Nanobody variants against a DUF3107 domain-containing protein

A valine on an exposed strand sits at the center of this site on the target, a DUF3107 domain-containing protein from Actinomycetota. No experiment stands behind the structures or binding outcomes described here; all are predictions.

Target sequence: MRREVSIGFSGGQVLSARMDEDALRTLTGALGGQGWHEVTLEDGAVRLRLDEVVYVRVDASAHRVGFG

Starting nanobody: EVQLVESGGGLVQPGGSLRLSCAASGFAISKRYMSWVRQAPGKGLEWIGRINIDGTTAYNPSLESLVTISRDNSKNTLYLQMNSLRAEDTATYYCARVLLIIDGDDVEEYYAVWGQGTTVTVSS

Computed backbone of the complex, before any changes:
């Protein structure tokens, strides 16, 4: 199952993406660390600095009941 | 090197006030969520409150009338003002750099960086 995720950084940048549960768990387990971390997204991969992450927001699913 | 150092603890009489300081180095506190937590002897950690990146604050409802969190970004220092202290406020007080995990309405704080603490004793 894929989740809507926003990752905030200390410089004010925000990365918005869809991640599957496994990628999200891998990211969450690496948080608090240092260095570069590769994150697998729905449509590619990105590298981010772990020590620059200030929040991870996972939106609650509407269980795909939305209108569009 | 990222470091947090708490200070300002000590012995205080019931009803008294105390301001704790948390000096940060290796990062700018203006760019981070920062929290105060405490641990009374023999008890678990108790969240006191957080100052957000935008400067707004959130507090433990049971402590909200007794505490104020502030910061001085030019000194890279976080503060905790405590008033009307009681014996139950005896604890070691820690500041922490926070990573927020937000899932819907649930907010969890993760503390990978925090200090050694400063001890406050409230006694006659």
């Amino acid at each position: 199952m894929r989740r809507e995720v926003s990752i905030g950084f200390s410089g004010g940048q925000v990365l918005s993406a869809r991640m599957d549960e496994d990628a999200l768990r891998t990211l969450t387990g690496a948080l608090g660390g240092q260095g570069w971390h590769e994150v697998t997204l729905e449509d590619g991969a990105v590298r981010l600095r772990l020590d620059e992450v200030v929040y991870v927001r996972v939106d609650a699913s509407a269980h795909r009941v939305g209108f569009g | 090197e990222v470091q947090l150092v708490e200070s300002g603890g000590g012995l205080v009489q019931p009803g008294g006030s105390l301001r704790l300081s948390c000096a940060a180095s290796g990062f700018a506190i203006s760019k981070r969520y920062m929290s105060w937590v405490r641990q009374a002897p023999g008890k678990g950690l108790e969240w006191i409150g957080r100052i957000n990146i935008d400067g707004t604050t959130a507090y433990n409802p049971s402590l909200e009338s007794l505490v104020t969190i502030s910061r001085d970004n030019s000194k890279n220092t976080l503060y905790l003002q405590m008033n009307s202290l009681r014996a139950e406020d005896t604890a070691t007080y820690y500041c922490a750099r926070v990573l927020l995990i937000i899932d819907g309405d649930d907010v969890e704080e993760y503390y990978a960086v925090w200090g050694q603490g400063t001890t406050v004793t409230v006694s006659s």

Numbering is sequential along each chain and follows no antibody scheme. The valine is target V54, met at the start by binder R32 and Y33 in CDR1 and I53 in CDR2. In CDR3, binder L100 and I102 pair their backbones with target V54, V56 and V58. All substitutions are in the binder.

With D to E at position 103, binding is expected to increase relative to the starting design. Both acids form a salt bridge from CDR3 to target R3, so the gain may come from the longer side chain's reach. This variant becomes the current lead.

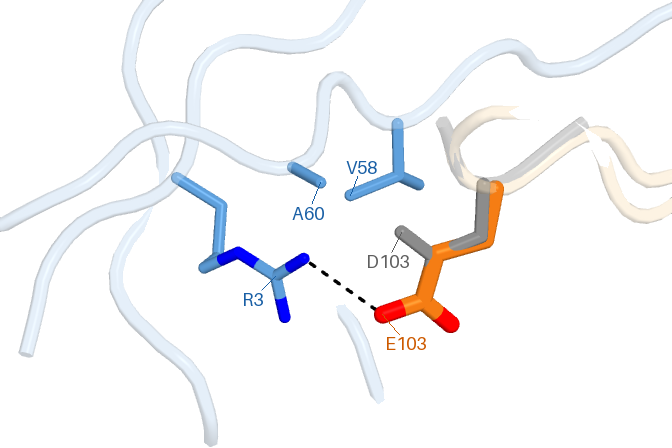
D to E at position 103, with the old side chain gray, the new one orange and target R3, V58 and A60 blue. Each close-up shows one of several predicted models, with close polar atoms joined by dashes; the text goes by what most predictions agree on, which may be fewer bonds.

Substituting Y to W at position 33 is a large predicted setback for binding. Y33 rests against target V54 and Y55, whereas the variant cannot be placed reliably. The larger ring may not fit there.

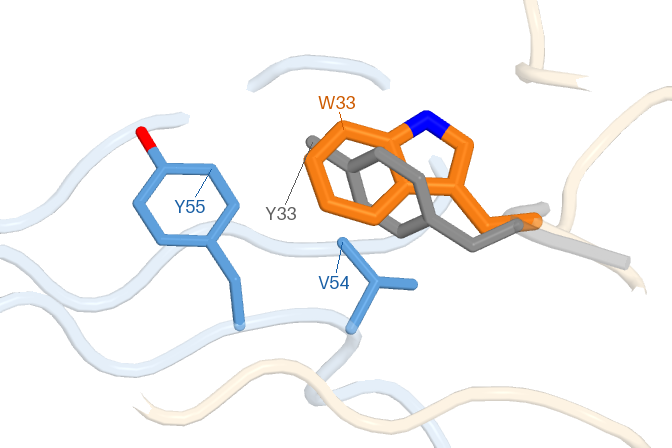
Y to W at position 33, beside target V54 and Y55.

R to Y at position 32 leaves predicted affinity about the same. Both residues touch target V54 and hydrogen-bond to the D51 backbone. Tyrosine trades the current lead's salt bridge to target E52 for packing against S10, apparently an even exchange. R32 stays.

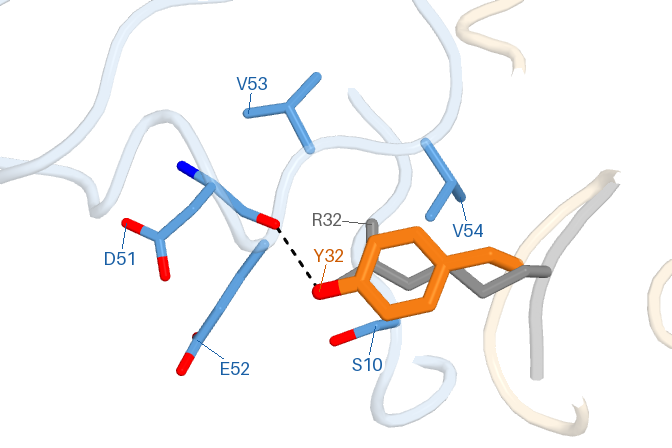
R to Y at position 32, with target S10, D51, E52 and V54.

The variant with Y to L at position 110 is modelled as a better binder than the current lead. This CDR3 tyrosine has no lasting contact, but leucine reaches target L31, and binder L99 now also meets V54. A more continuous hydrophobic patch may explain the gain. L110 joins E103 in the current lead.

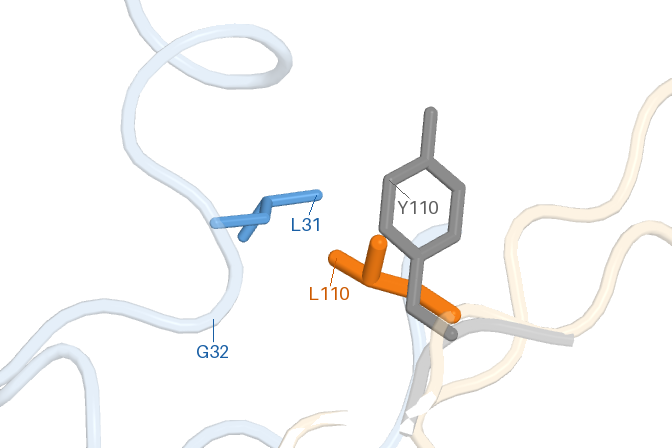
Y to L at position 110, near target L31 and G32.

With K to S at position 31, R to G at 32 and Y to D at 33, binding is expected to fall sharply. No dependable pose emerges. The substitutions remove the CDR1 side chains that meet target S10, D51, E52, V54 and Y55, and their effects cannot be separated.

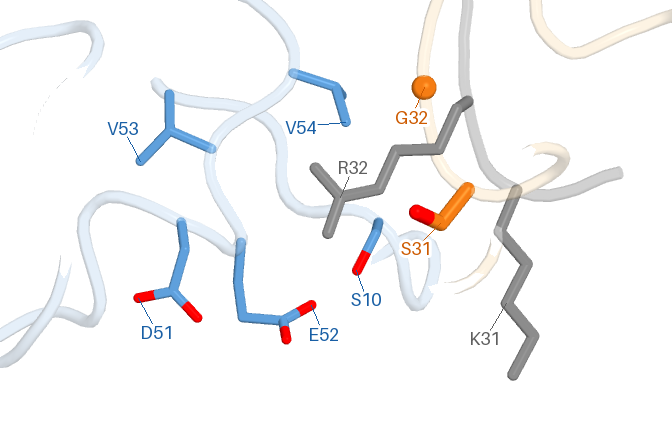
R to G at position 32 and K to S at 31, with target S10, D51, E52 and V54.

L to F at position 99 is a major setback for predicted binding. From CDR3, leucine nestles against target L31, V53 and V54, while phenylalanine keeps L31 and V54 but loses V53. The space seems to suit a branched aliphatic side chain better than a broad ring.

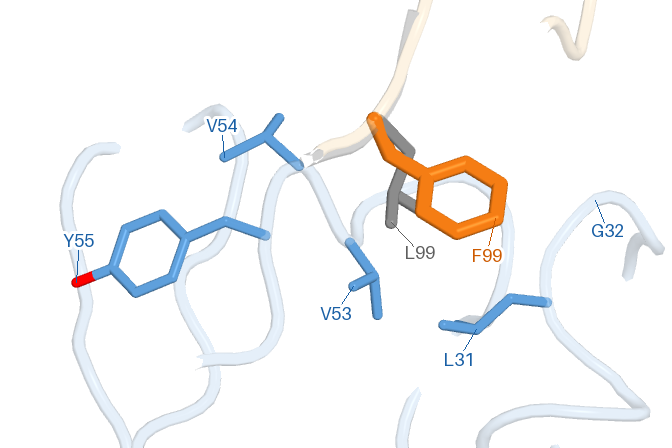
L to F at position 99, among target L31, V53 and V54.

Together, K to S at position 31, L to E at 99 and I to K at 102 severely compromise computed affinity. The binder's placement becomes uncertain. Charges replace side chains lying against the target's L31 patch and R57, a plausible cost, though no substitution is isolated.

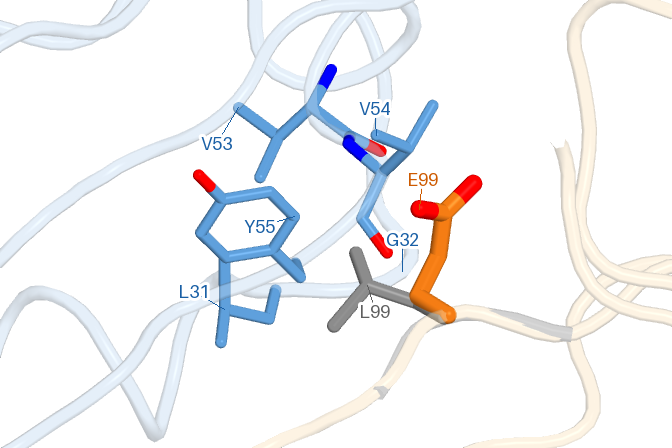
L to E at position 99, laid onto the earlier design's pose, with target L31, V53 and V54.

The variant with R to Y at position 32, L to Q at 100 and V to I at 107 looks, in prediction, like a far worse binder than the current lead. It has no reliable pose. Y32 alone is neutral in an earlier lead and binder V107 has no stable contact, so suspicion falls, without proof, on Q100 in the paired strand.

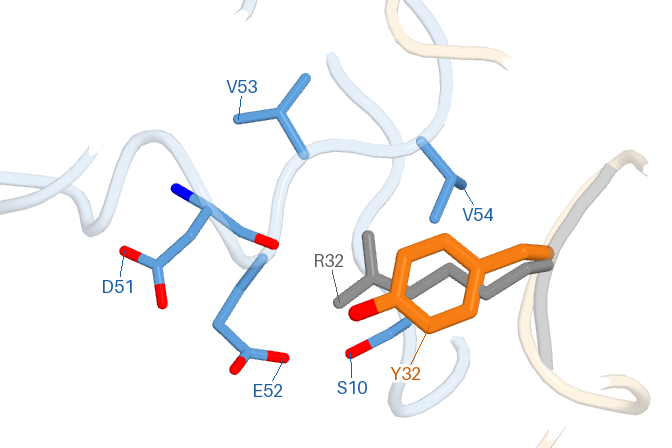
R to Y at position 32, laid onto the earlier design's pose, with target S10, D51 and V54.

With K to R at position 31, E to D at 103 and G to W at 104, binding is expected to decrease. R31 still touches target S10, and W104 adds a backbone hydrogen bond to V58. D103 keeps the salt bridge to target R3 but loses the hydrogen bonds E103 makes to S61. That fits the earlier preference for glutamate, although the other substitutions may contribute.

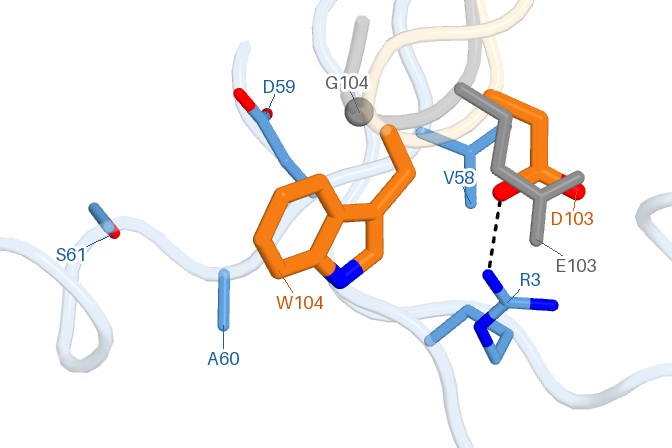
E to D at position 103 and G to W at 104, with target R3, V58 and S61.

E to K at position 103 is roughly neutral for predicted binding. Lysine gives up target R3 and S61 but lies against V58, and binder G104 gains a backbone hydrogen bond to that valine. The salt bridge therefore seems replaceable. The current lead keeps E103.

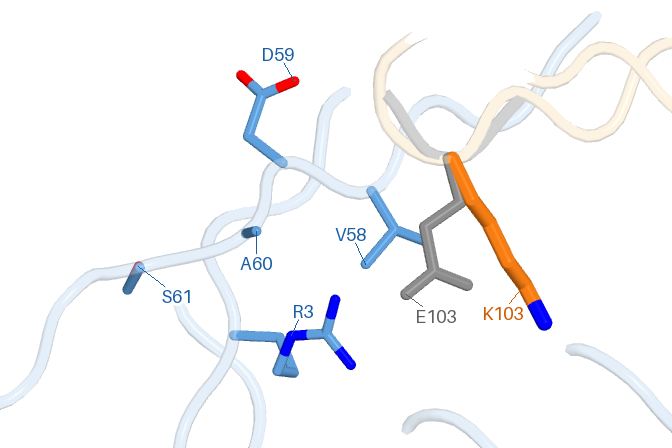
E to K at position 103, beside target R3, V58 and S61.

Combining K to T at position 31, R to W at 32 and E to F at 103 gives a much lower predicted affinity. T31 still meets target S10, W32 spreads over S10, D51, V53 and V54, and F103 rests on V58. Binder G104 gains a backbone bond to V58, but the salt bridges to target E52 and R3 disappear, as does L99's contact with V54. The new packing may not repay these combined losses.

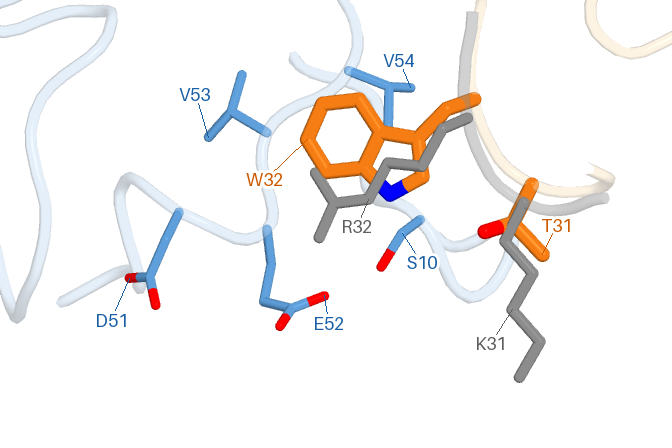
R to W at position 32 and K to T at 31, with target S10, D51, E52 and V54.

The variant with Y to R at position 33 is modelled as a much worse binder than the current lead. Arginine only grazes target V54 and Y55, and binder K31, R32 and I53 lose their hold on S10, E52 and V54 respectively, though G104 gains a backbone bond to V58. The tyrosine ring may help seat its neighbors.

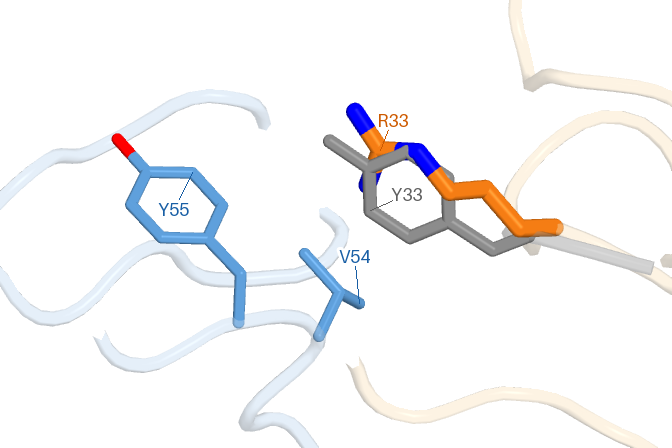
Y to R at position 33, near target V54 and Y55.

With Y to T at position 33, binding is expected to weaken. Threonine makes no lasting contact, probably because it is too short. Binder L100 picks up target Y55, but K31 loses S10 and L99 loses V54.

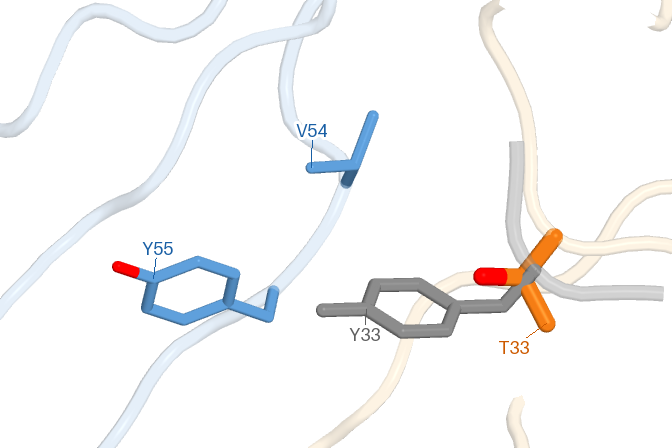
Y to T at position 33, with target V54 and Y55.

Introduced together, R to F at position 32, L to W at 100 and A to Q at 112 are a large predicted setback. They alter the residues facing target D51 and E52, the paired strand and G32. With no trustworthy pose, contacts cannot apportion the loss.

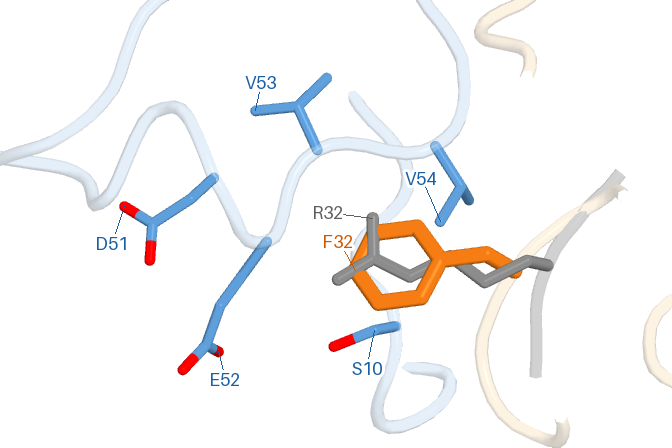
R to F at position 32, beside target S10, D51, E52 and V54.

I to D at position 101 badly compromises predicted affinity. This CDR3 isoleucine leans on target L31 in the current lead, and the variant finds no convincing placement. Putting a charge against a hydrophobic surface is the likely cost.

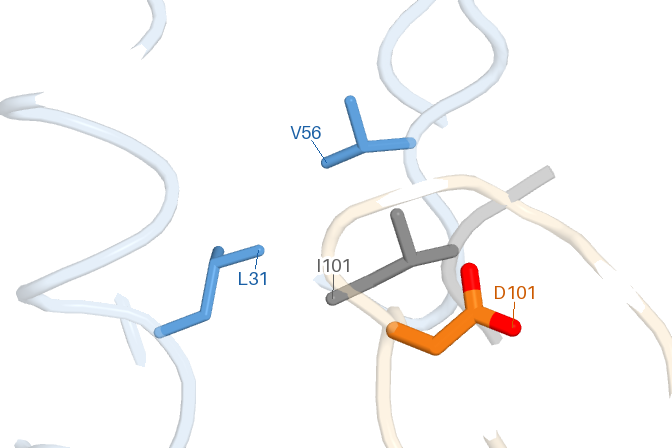
I to D at position 101, laid onto the earlier design's pose, with target L31 and V56.

The variant with R to Y at position 97 is predicted to be a worse binder than the current lead. Arginine, at the base of CDR3, only brushes target D51. Tyrosine holds no contact, although binder I101 gains target T28. These contacts explain little, but a positive charge near D51 may help.

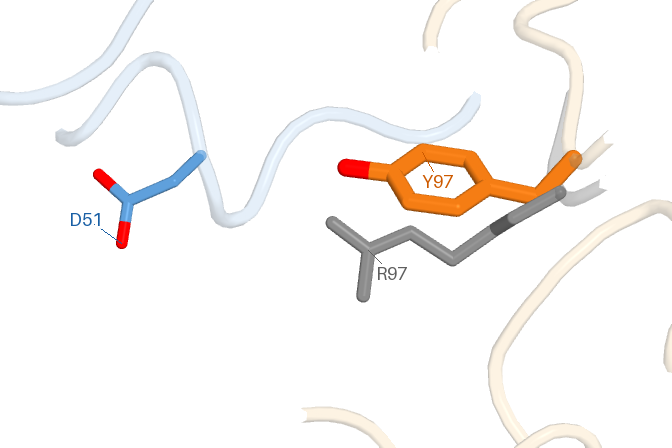
R to Y at position 97, near target D51.

With L to F at position 100, binding is expected to decrease. The backbone bonds to target V54 and V56 survive, the ring reaches Y55, and binder G104 bonds to V58. However, binder Y33 loses Y55 and I53 loses V54, suggesting that phenylalanine crowds them out.

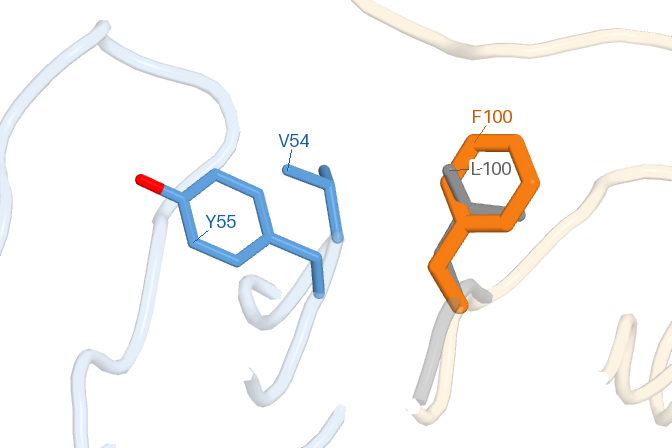
L to F at position 100, beside target V54 and Y55.

L to W at position 100 is a severe setback for modelled binding. Where leucine allows pairing with the target strand, tryptophan leaves the pose unresolved. This fits a penalty that grows with ring size.

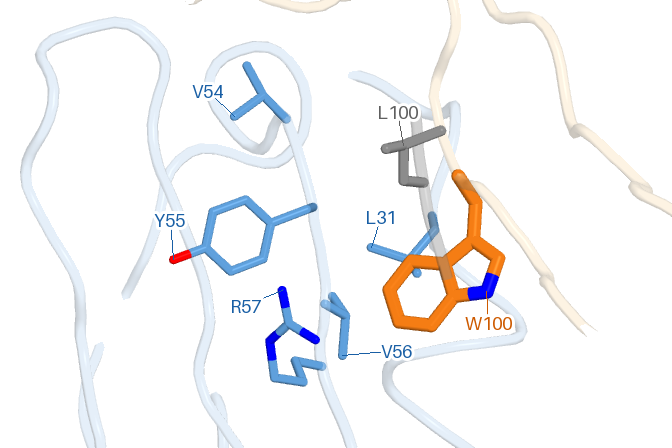
L to W at position 100, laid onto the earlier design's pose, with target V54, Y55 and V56.

Together, I to V at position 53, L to I at 99 and A to I at 112 improve predicted affinity. Binder V53 no longer reaches target V54, I99 keeps target L31 and V54 but not V53, and I112 rests on G32 as alanine does. Binder R32 exchanges target E52 and V54 for a hydrogen bond to S10, while I101 shifts from L31 to V56. The contacts do not clearly explain the gain, and no single substitution can be credited. All three are carried forward.

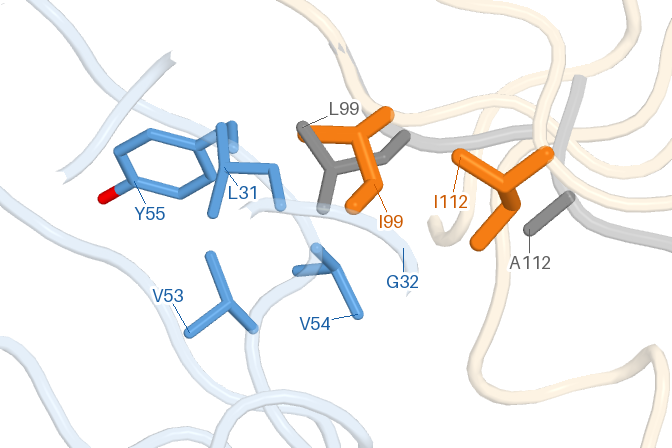
L to I at position 99 and A to I at 112, with target L31, G32, V53 and V54.

This variant is the best overall, carrying V53, I99, E103, L110 and I112. It is predicted to bind far better than the start, with moderate confidence in the modelled interface.

Final nanobody: EVQLVESGGGLVQPGGSLRLSCAASGFAISKRYMSWVRQAPGKGLEWIGRINVDGTTAYNPSLESLVTISRDNSKNTLYLQMNSLRAEDTATYYCARVILIIEGDDVEELYIVWGQGTTVTVSS

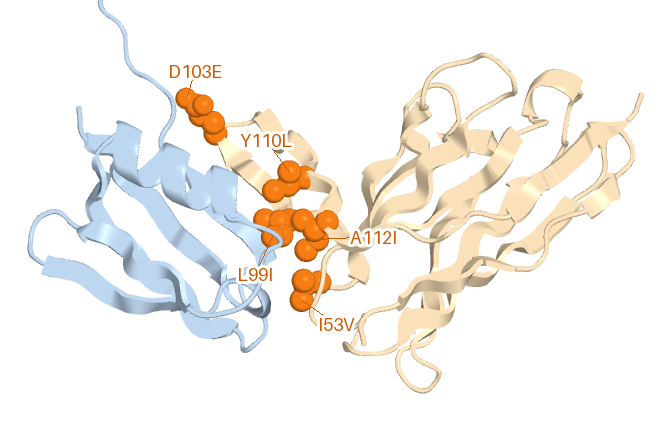
The final complex, with the target pale blue, the binder pale orange and side chains that differ from the start as orange spheres.

The predictions favor a binder whose positions 100 and 102 pair their backbones with the target strand from V54 to V58, supported by aliphatic side chains. Leucine suits 100, isoleucine or leucine suits 99, isoleucine suits 101, and leucine at 110 reaches target L31. Binder V53, I99 and I112 are favored as a set. Tyrosine at 33, against target V54 and Y55, outranks every replacement tried.

The polar edges allow more choice: arginine or tyrosine at 32 can bond to the target D51 backbone, and a long side chain of either charge serves at 103. Arginine is preferred to tyrosine at 97. The predictions argue against aromatic rings at 99 or 100, an acid at 101, and stripping the CDR1 side chains together.